The surface covered by the binder, on a PadR family transcriptional regulator from Sulfolobaceae, was mostly helical, with adjoining loops and a little strand.

Target sequence: MKGERMIILRGLLPVFVSFIIYKRGKRARAADIVKDLQCLYGKPIPKSLVFTTLKRLIRYGVVEKETDGNRTFYILNEDGEVFLIRHIEILKNLNVVIQKVIKEMENNG

Starting antibody Fv: VH: QVQLVQSGAEVKKPGASVKVSCKASGYTFDDGFHNWVRQAPGQGLEWMGEIFSADGLPYYDEKFQGRVTMTRDTSISTAYMELSRLRSDDTAVYYCARRVLDGKRYKYYWGQGTTVTVSS VL: DIQMTQSPSFLSASVGDRVTITCRASQSYGKLYAWYQQKPEKAPKRLIYKTSNLESGVPSRFSGSGSGTEFTLTISSLQPEDFATYYCQQLNPRSYTFGQGTKLEIK

Predicted structure:
């Protein structure tokens, strides 16, 4: 089950990182993203995993990299806002299915 | 240089299905969005939906939900749109459009269009 | 259930004219608006994104503006190649909704 949970976590990271950038006014530094992601999961998250996820989001065309002097910011662009909203709707529907399965196992058991 | 080449024109009967392909040449590894837009004769543009290439998850306009299926094969840079239970008012030119990173900004590239005619 | 309404539906103008096309949204989504140009038997071409940002390679005589639910495309000095159909588009959570179009013809 460790591999299954790790796979699900990795598959959701682009959505969760996009959400974190969105909440910070659609503009965030990697350090702040790491902090907020750790808060969301309630456990330490490696910085390398966050940078890997940001690289994927840039490749997906939903996050843009901006340099302001010596500081780097990650920007959720207009396509990224739509990406986030649509994928949250997908997760909402999945959550309904998951809750139904859990309830059936607990109530019918 | 990105170029989108769509499959050829189709003539279909009501009730049938059609599947249109859209191939990007140049074999870039961009994991972007493929959009599908149609235009009936003498009418305006109508957005049908999109597919996010990286995870293969589509999002459809409500008007087409239940009749449209959008897929992709990233190994050959090709997107597909299938429309089922065709009606005469599905007669249109079907376009694909793909966002591709050009410099620091994404630009839309459009296919040449695929004419689908639905007649008895 | 968002609608985009363009005005006018048809516009007749001469080379050198200043033209303005207006698009009204039934619901606002900030500045997530685009403008497209389509010539006969051609695929559409995006001119403006995020209300006022000019796409690369688009002539500076094109400009976009607006706020709330009303957005405009302006061509400051009409050229022969500008006679086309123009569409606004709103990027919203349910769709990328197009307006009905404005056909711009030679007077």
């Amino acid at each position: 089950m460790k591999g299954e949970r790790m796979i699900i976590l990795r598959g959701l990271l682009p959505v969760f990182v996009s959400f974190i950038i969105y909440k910070r006014g659609k503009r965030a530094r990697a350090a702040d993203i790491v902090k907020d992601l750790q808060c969301l999961y309630g456990k330490p998250i490696p910085k390398s995993l966050v940078f890997t996820t940001l690289k994927r989001l840039i490749r997906y065309g939903v996050v843009e990299k901006e340099t302001d002097g010596n500081r780097t910011f990650y920007i959720l662009n207009e396509d990224g806002e739509v990406f986030l909203i649509r994928h949250i709707e997908i997760l909402k529907n999945l959550n309904v299915v998951i809750q139904k399965v859990i309830k059936e196992m607990e109530n019918n058991g | 240089q990105v170029q989108l080449v769509q499959s050829g024109a189709e003539v279909k009967k009501p009730g049938a299905s059609v599947k249109v392909s859209c191939k990007a040449s140049g074999y870039t590894f961009d994991d972007g969005f493929h959009n599908w837009v149609r235009q009936a004769p003498g009418q305006g543009l109508e957005w049908m939906g999109e597919i996010f290439s990286a995870d293969g998850l589509p999002y459809y306009d409500e008007k087409f939900q239940g009749r449209v299926t959008m897929t992709r094969d990233t190994s050959i840079s090709t997107a597909y749109m299938e429309l089922s239970r065709l009606r005469s008012d599905d007669t249109a030119v079907y376009y694909c459009a793909r966002r591709v990173l050009d410099g620091k900004r994404y630009k839309y590239y459009w296919g040449q269009g695929t004419t689908v005619t639905v007649s008895s | 259930d968002i609608q985009m309404t363009q005005s006018p539906s048809f516009l007749s103008a001469s080379v050198g004219d200043r033209v303005t096309i207006t698009c009204r949204a039934s619901q606002s989504y900030g500045k997530l608006y685009a403008w497209y140009q389509q010539k006969p038997e051609k695929a559409p071409k995006r001119l403006i994104y995020k209300t006022s940002n000019l796409e690369s390679g688009v002539p500076s005589r094109f400009s976009g503006s607006g706020s709330g639910t009303e957005f405009t495309l302006t061509i400051s000095s009409l050229q022969p190649e500008d006679f086309a159909t123009y569409y606004c588009q709103q990027l919203n959570p349910r769709s990328y909704t197009f307006g009905q179009g404005t056909k711009l013809e030679i007077k």

Binder residues are labelled HC (heavy chain) or LC (light chain) and numbered sequentially along each chain; unlabelled residues belong to the target. Every structure, gain, loss and neutral result below was computed rather than measured.

## Trial 1: HC 99 and LC 91

HC R99D/LC L91I was predicted to bind worse than the starting design, which remained the running best. Neither could be placed reliably on the target, so contacts offered no explanation.

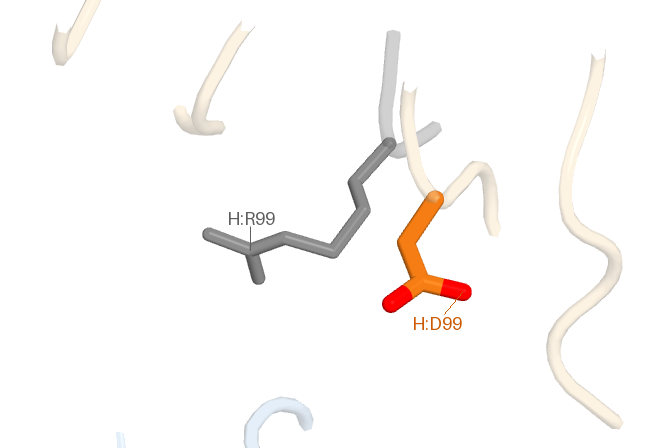
HC R99D, with the old binder laid onto the new pose, the old side chain gray and the new orange; target residues, elsewhere blue, are too distant to appear. Here and below, any dashes link polar atoms that lie close in one sampled model; the text counts only contacts that most of the models share.

## Trial 2: HC 31 and LC 91

With HC D31T/LC L91H, predicted binding was far stronger, and both substitutions were kept. A defined pose emerged: HC T31 lay against Y60 and G61, while LC H91 met V82, I85 and R86, hydrogen-bonding to the last. Shedding a charge beside Y60 or adding a polar ring near R86 may have helped.

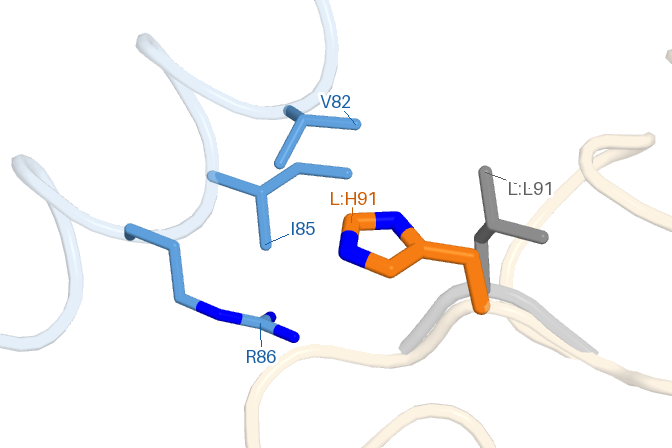
LC L91H beside V82, I85 and R86, with the old binder laid onto the new pose.

## Trial 3: HC 101 and LC 32

HC L101K/LC L32H was predicted to strengthen binding and became the running best. HC K101 grazed E64, where leucine had made no lasting contact, so a complementary charge perhaps helped. LC H32 touched E81 more lightly than leucine had. Elsewhere, HC F52 and HC D55 gained contacts with H87, although LC H91 left V82.

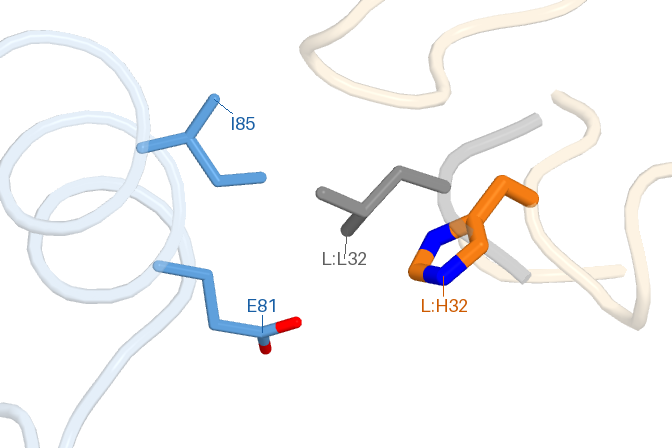
LC L32H with E81 and I85.

## Trial 4: HC 50 and LC 32

The modelled interaction got much weaker with HC E50K/LC H32Y. HC E50 had formed a salt bridge with R86, whereas lysine rested against V82. Reversing that charge probably outweighed the new hydrogen bond from LC Y32 to E81.

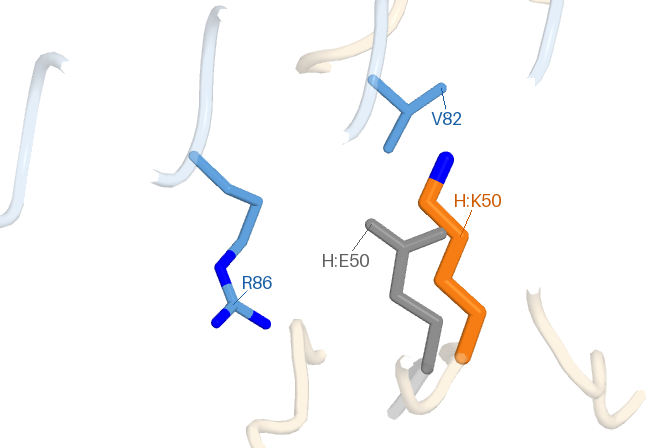
HC E50K with V82 and R86.

## Trial 5: HC 52 and LC 96

HC F52I/LC Y96W was predicted to bind far worse. HC F52 had spanned Y60, V62, F83 and H87; isoleucine reached only F83 and R86, suggesting that a branched chain covered this patch less well than a flat ring. LC W96 also lost tyrosine's light contact with V82 and R86.

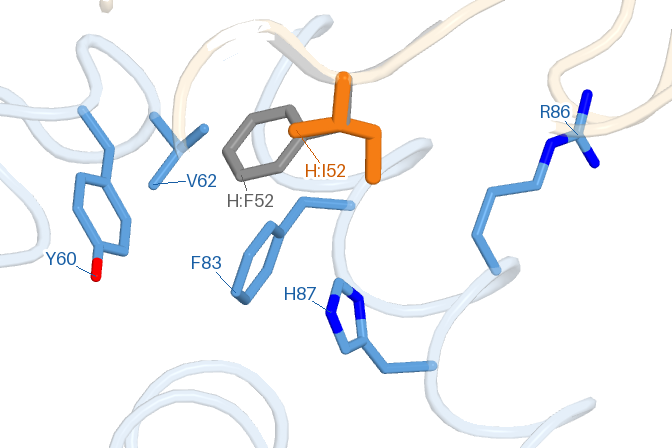
HC F52I among Y60, V62, F83, R86 and H87.

## Trial 6: HC 33 and 101

HC F33I/K101H was much less likely to bind, by the model. Isoleucine retained phenylalanine's contacts with D79 and V82 but missed F83, and histidine made no steady contact with E64. Lost aromatic packing and lost positive charge could both have contributed.

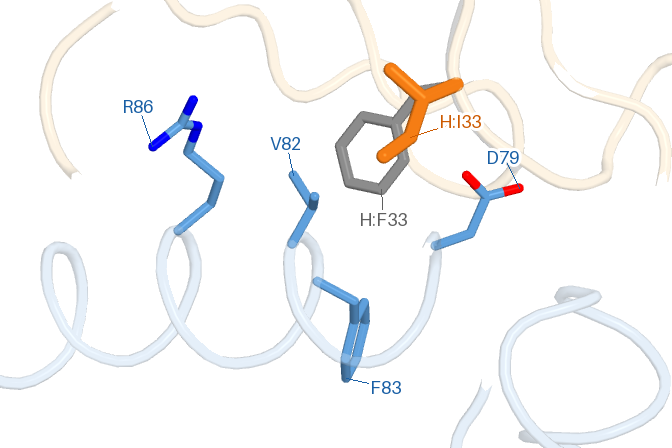
HC F33I with D79, V82, F83 and R86.

## Trial 7: HC 59 and 99

Predicted binding was weaker after HC Y59R/R99G. HC Y59 had leaned on R86, but arginine, perhaps repelled, made no lasting contact. Glycine gave up the salt bridges from HC R99 to E78 and D79 and may also have loosened the loop.

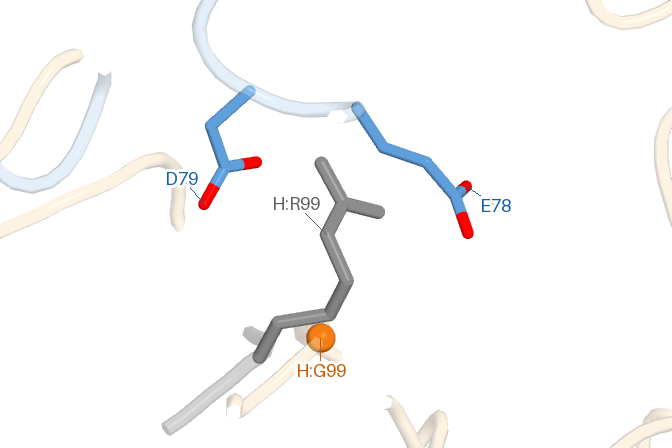
HC R99G with E78 and D79.

## Trial 8: HC 31 and LC 49

HC T31I/LC Y49F was predicted to weaken binding. HC I31 still met Y60 and LC F49 still brushed E78, so local contacts did not explain the result. Farther away, HC L57 lost R86 and H87, and HC Y106 lost its hydrogen bond to N77.

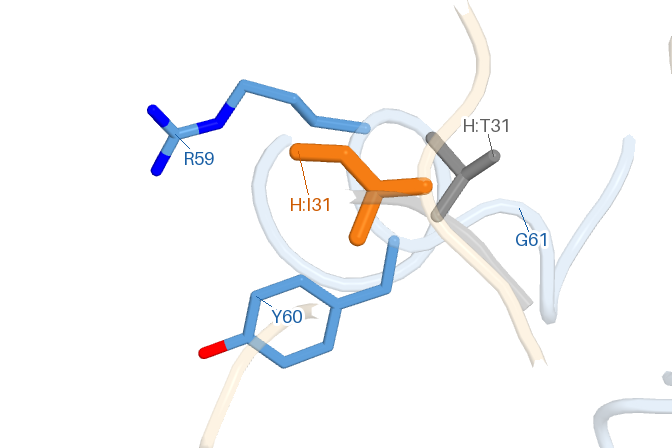
HC T31I with R59, Y60 and G61.

## Trial 9: HC 31 and LC 93

The modelled interaction got weaker with HC T31Y/LC P93M. Tyrosine reached R59 as well as Y60, while methionine kept proline's contact with I85 and backbone hydrogen bond to R86 but lost V82. HC F52 and HC D55 both left H87, so the larger side chains may have shifted the fit.

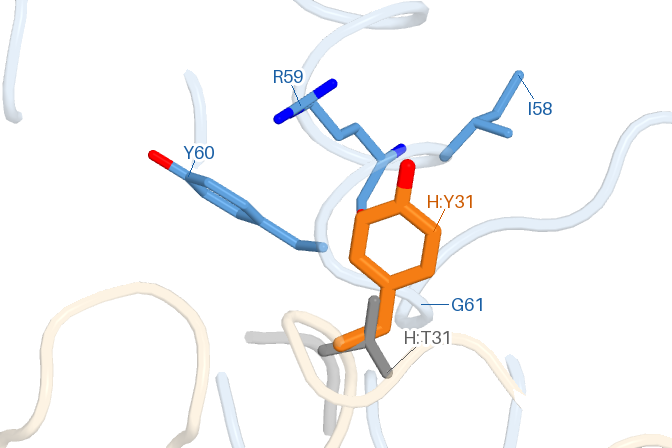
HC T31Y with I58, R59, Y60 and G61.

## Trial 10: HC 99 and LC 50

HC R99S/LC K50N left predicted binding essentially unchanged and was not kept. Salt bridges disappeared from HC R99 to E78 and D79, from LC K50 to E81, and from LC R46 to E78. In possible compensation, LC N50 hydrogen-bonded to E78 and no longer held a positive charge near K26.

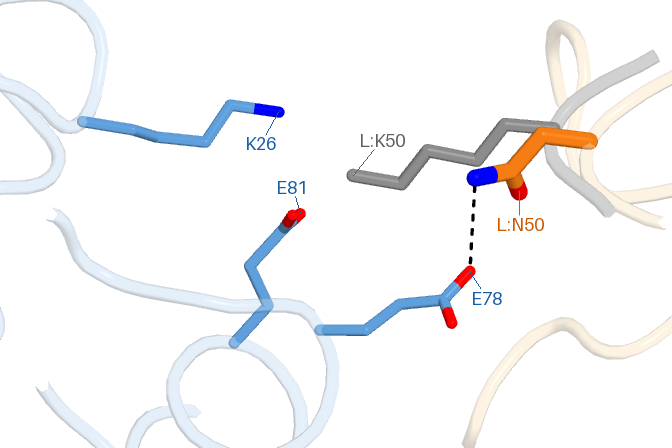
LC K50N with K26, E78 and E81.

## Trial 11: HC 57 and LC 96

HC L57I/LC Y96T was predicted to bind about as well as the running best, which stayed in place. Isoleucine lost leucine's contacts with R86, H87 and I90. New hydrogen bonds to R86, from LC T96 and through the backbone at LC N92, may have offset this.

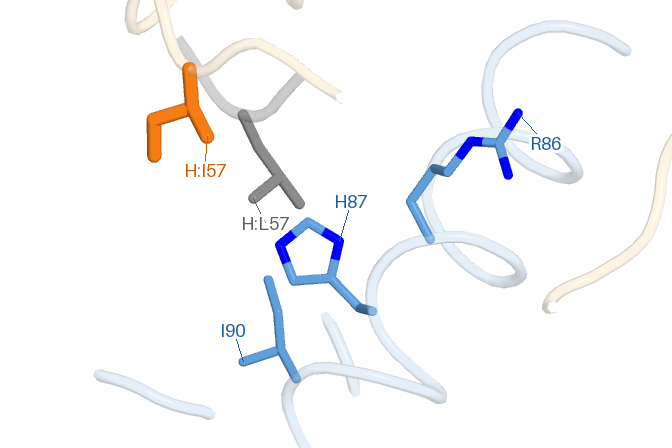
HC L57I with R86, H87 and I90.

## Trial 12: HC 31 and 52

By the model, HC T31N/F52S was less likely to bind. Asparagine lay against Y60 and G61, but serine held none of phenylalanine's contacts with Y60, V62, F83 and H87. Uncovering that largely nonpolar patch was the likelier cause.

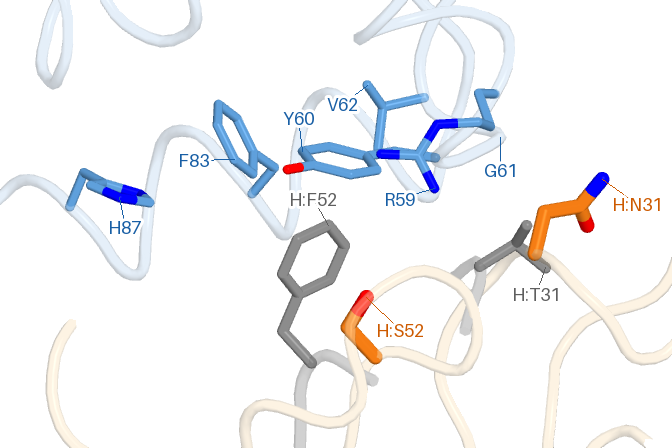
HC T31N/F52S with R59, Y60, G61, V62, F83 and H87.

## Trial 13: HC 33 and 99

HC F33M/R99P was predicted to weaken binding greatly. No reliable pose remained, so new contacts could not be assessed. Methionine removed the ring that had covered D79, V82 and F83, and proline may have distorted the loop facing E78 and D79.

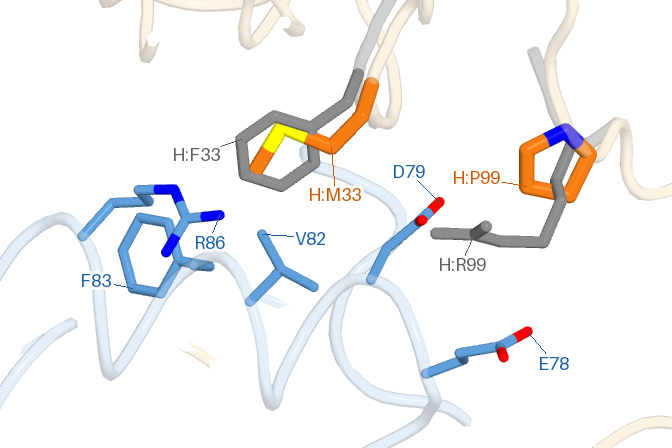
HC F33M/R99P with E78, D79, V82, F83 and R86.

## Trial 14: HC 99 and 101

The modelled interaction held roughly steady with HC R99T/K101R, and neither substitution was carried forward. Threonine lost the salt bridges to E78 and D79, while HC R101 formed one with E64. Either the changes balanced, or the original bridges were worth little, as is common when water competes for charged groups.

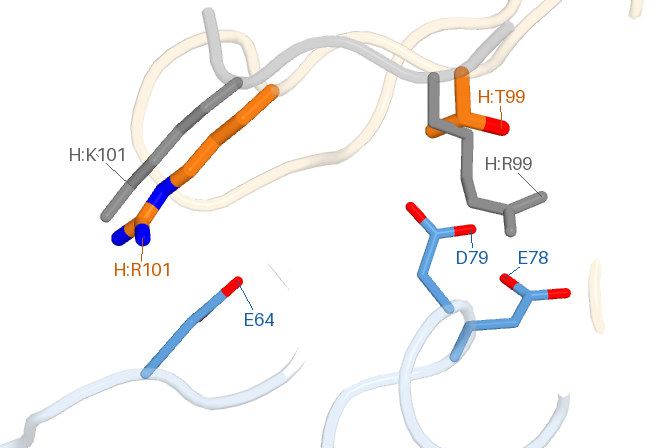
HC R99T/K101R with E64, E78 and D79.

## Trial 15: HC 32 and 33

Predicted binding was far weaker with HC G32V/F33V, and the pose became uncertain. HC G32 had made a backbone-to-backbone hydrogen bond with Y60, whose geometry valine might not allow. The second valine was probably too short to replace the ring of HC F33.

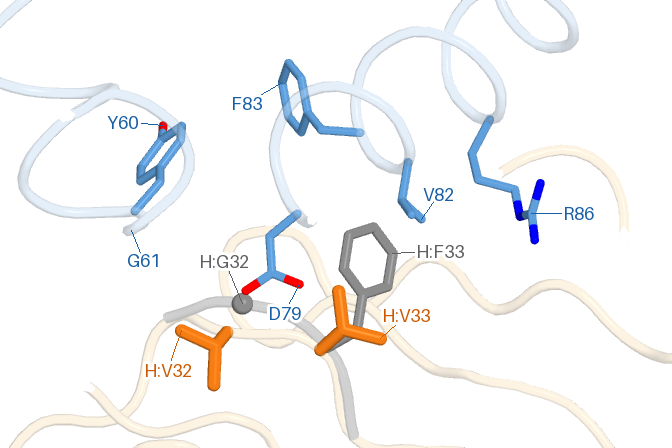
HC G32V/F33V with Y60, G61, D79, V82, F83 and R86.

## Trial 16: HC 99 and LC 91

HC R99E/LC H91F was about as likely to bind as the running best, by the model, and was set aside. Glutamate replaced arginine's salt bridges with a like charge near D79. LC F91 settled against V82, I85 and R86, where histidine had by then only skimmed E78, and this packing may have compensated.

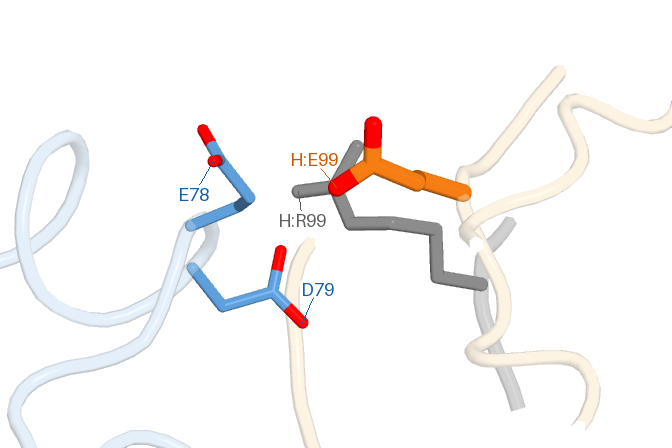
HC R99E with E78 and D79.

## Trial 17: HC 55 and LC 31

HC D55E/LC K31D was predicted to bind better and became the running best. HC E55 kept the hydrogen bond to H87, and neither residue at LC 31 held a steady contact. Neighbouring LC H32 gained a hydrogen bond to E81, while HC F52 left H87 and HC L57 left R86. The benefit may have been indirect; the contacts did not clearly account for it.

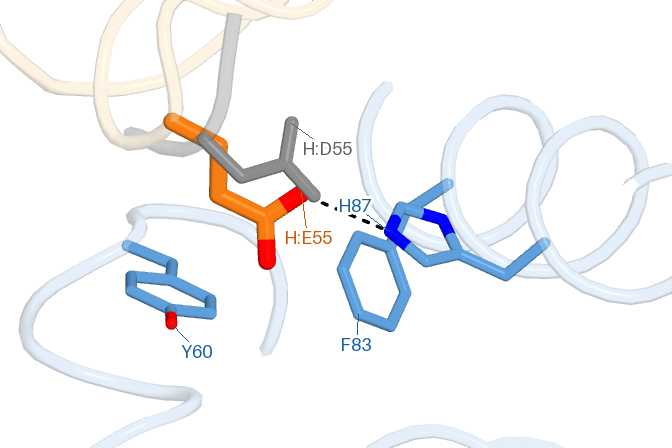
HC D55E with Y60, F83 and H87.

## Trial 18: HC 31 and 52

With HC T31V/F52Y, the modelled interaction got much weaker. Valine preserved the contacts with Y60 and G61, and tyrosine still met V62 and F83 while hydrogen-bonding to the Y60 backbone. However, HC G32 lost its own bond to that backbone, and HC K101 lost a salt bridge to E64. The added hydroxyl may have displaced a more useful arrangement.

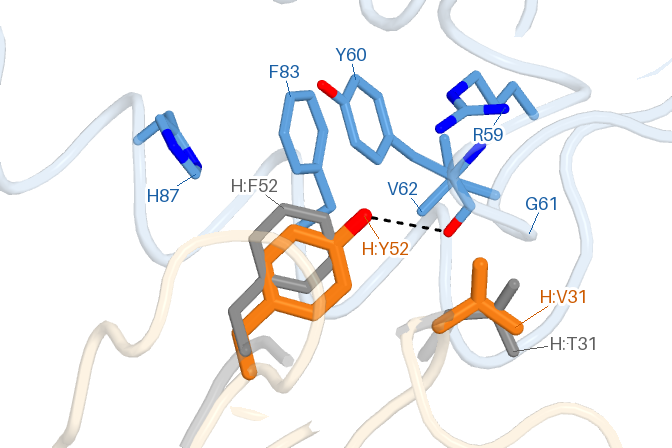
HC T31V/F52Y with R59, Y60, G61, V62, F83 and H87.

## What the predictions favored

The best design came from trial 17. It carried HC D31T/D55E/L101K and LC K31D/L32H/L91H, had a confidently modelled interface, and was predicted to bind far better than the start.

Final sequence: VH: QVQLVQSGAEVKKPGASVKVSCKASGYTFDTGFHNWVRQAPGQGLEWMGEIFSAEGLPYYDEKFQGRVTMTRDTSISTAYMELSRLRSDDTAVYYCARRVKDGKRYKYYWGQGTTVTVSS VL: DIQMTQSPSFLSASVGDRVTITCRASQSYGDHYAWYQQKPEKAPKRLIYKTSNLESGVPSRFSGSGSGTEFTLTISSLQPEDFATYYCQQHNPRSYTFGQGTKLEIK

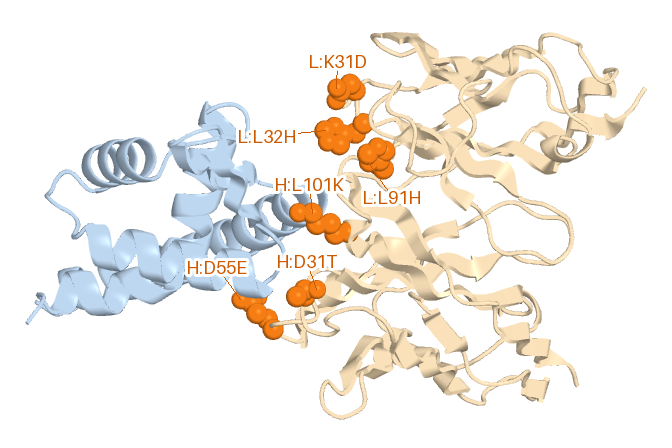
The whole final complex, with the target pale blue, the binder pale orange and side chains that differ from the start as orange spheres.

Because substitutions came in pairs, preferences at single positions remained inferences. The predictions favored phenylalanines at HC 33 and HC 52, together covering Y60, V62, V82 and F83. Beside them, they favored a small, neutral threonine at HC 31 and a glycine at HC 32 bonded to the Y60 backbone, with LC P93 against V82 and I85.

Around this core, the favored design supplied polar partners: HC E50 for R86, HC E55 for H87, HC K101 and HC Y106 for E64, and LC H32 for E81. Despite its salt bridges, HC R99 could give way to serine, threonine or glutamate alongside a second substitution with little predicted change.

The predictions argued against replacing either core phenylalanine, even with tyrosine, against adding bulk at HC 31 or HC 32, and against positive charge at HC 50 or HC 59, facing R86.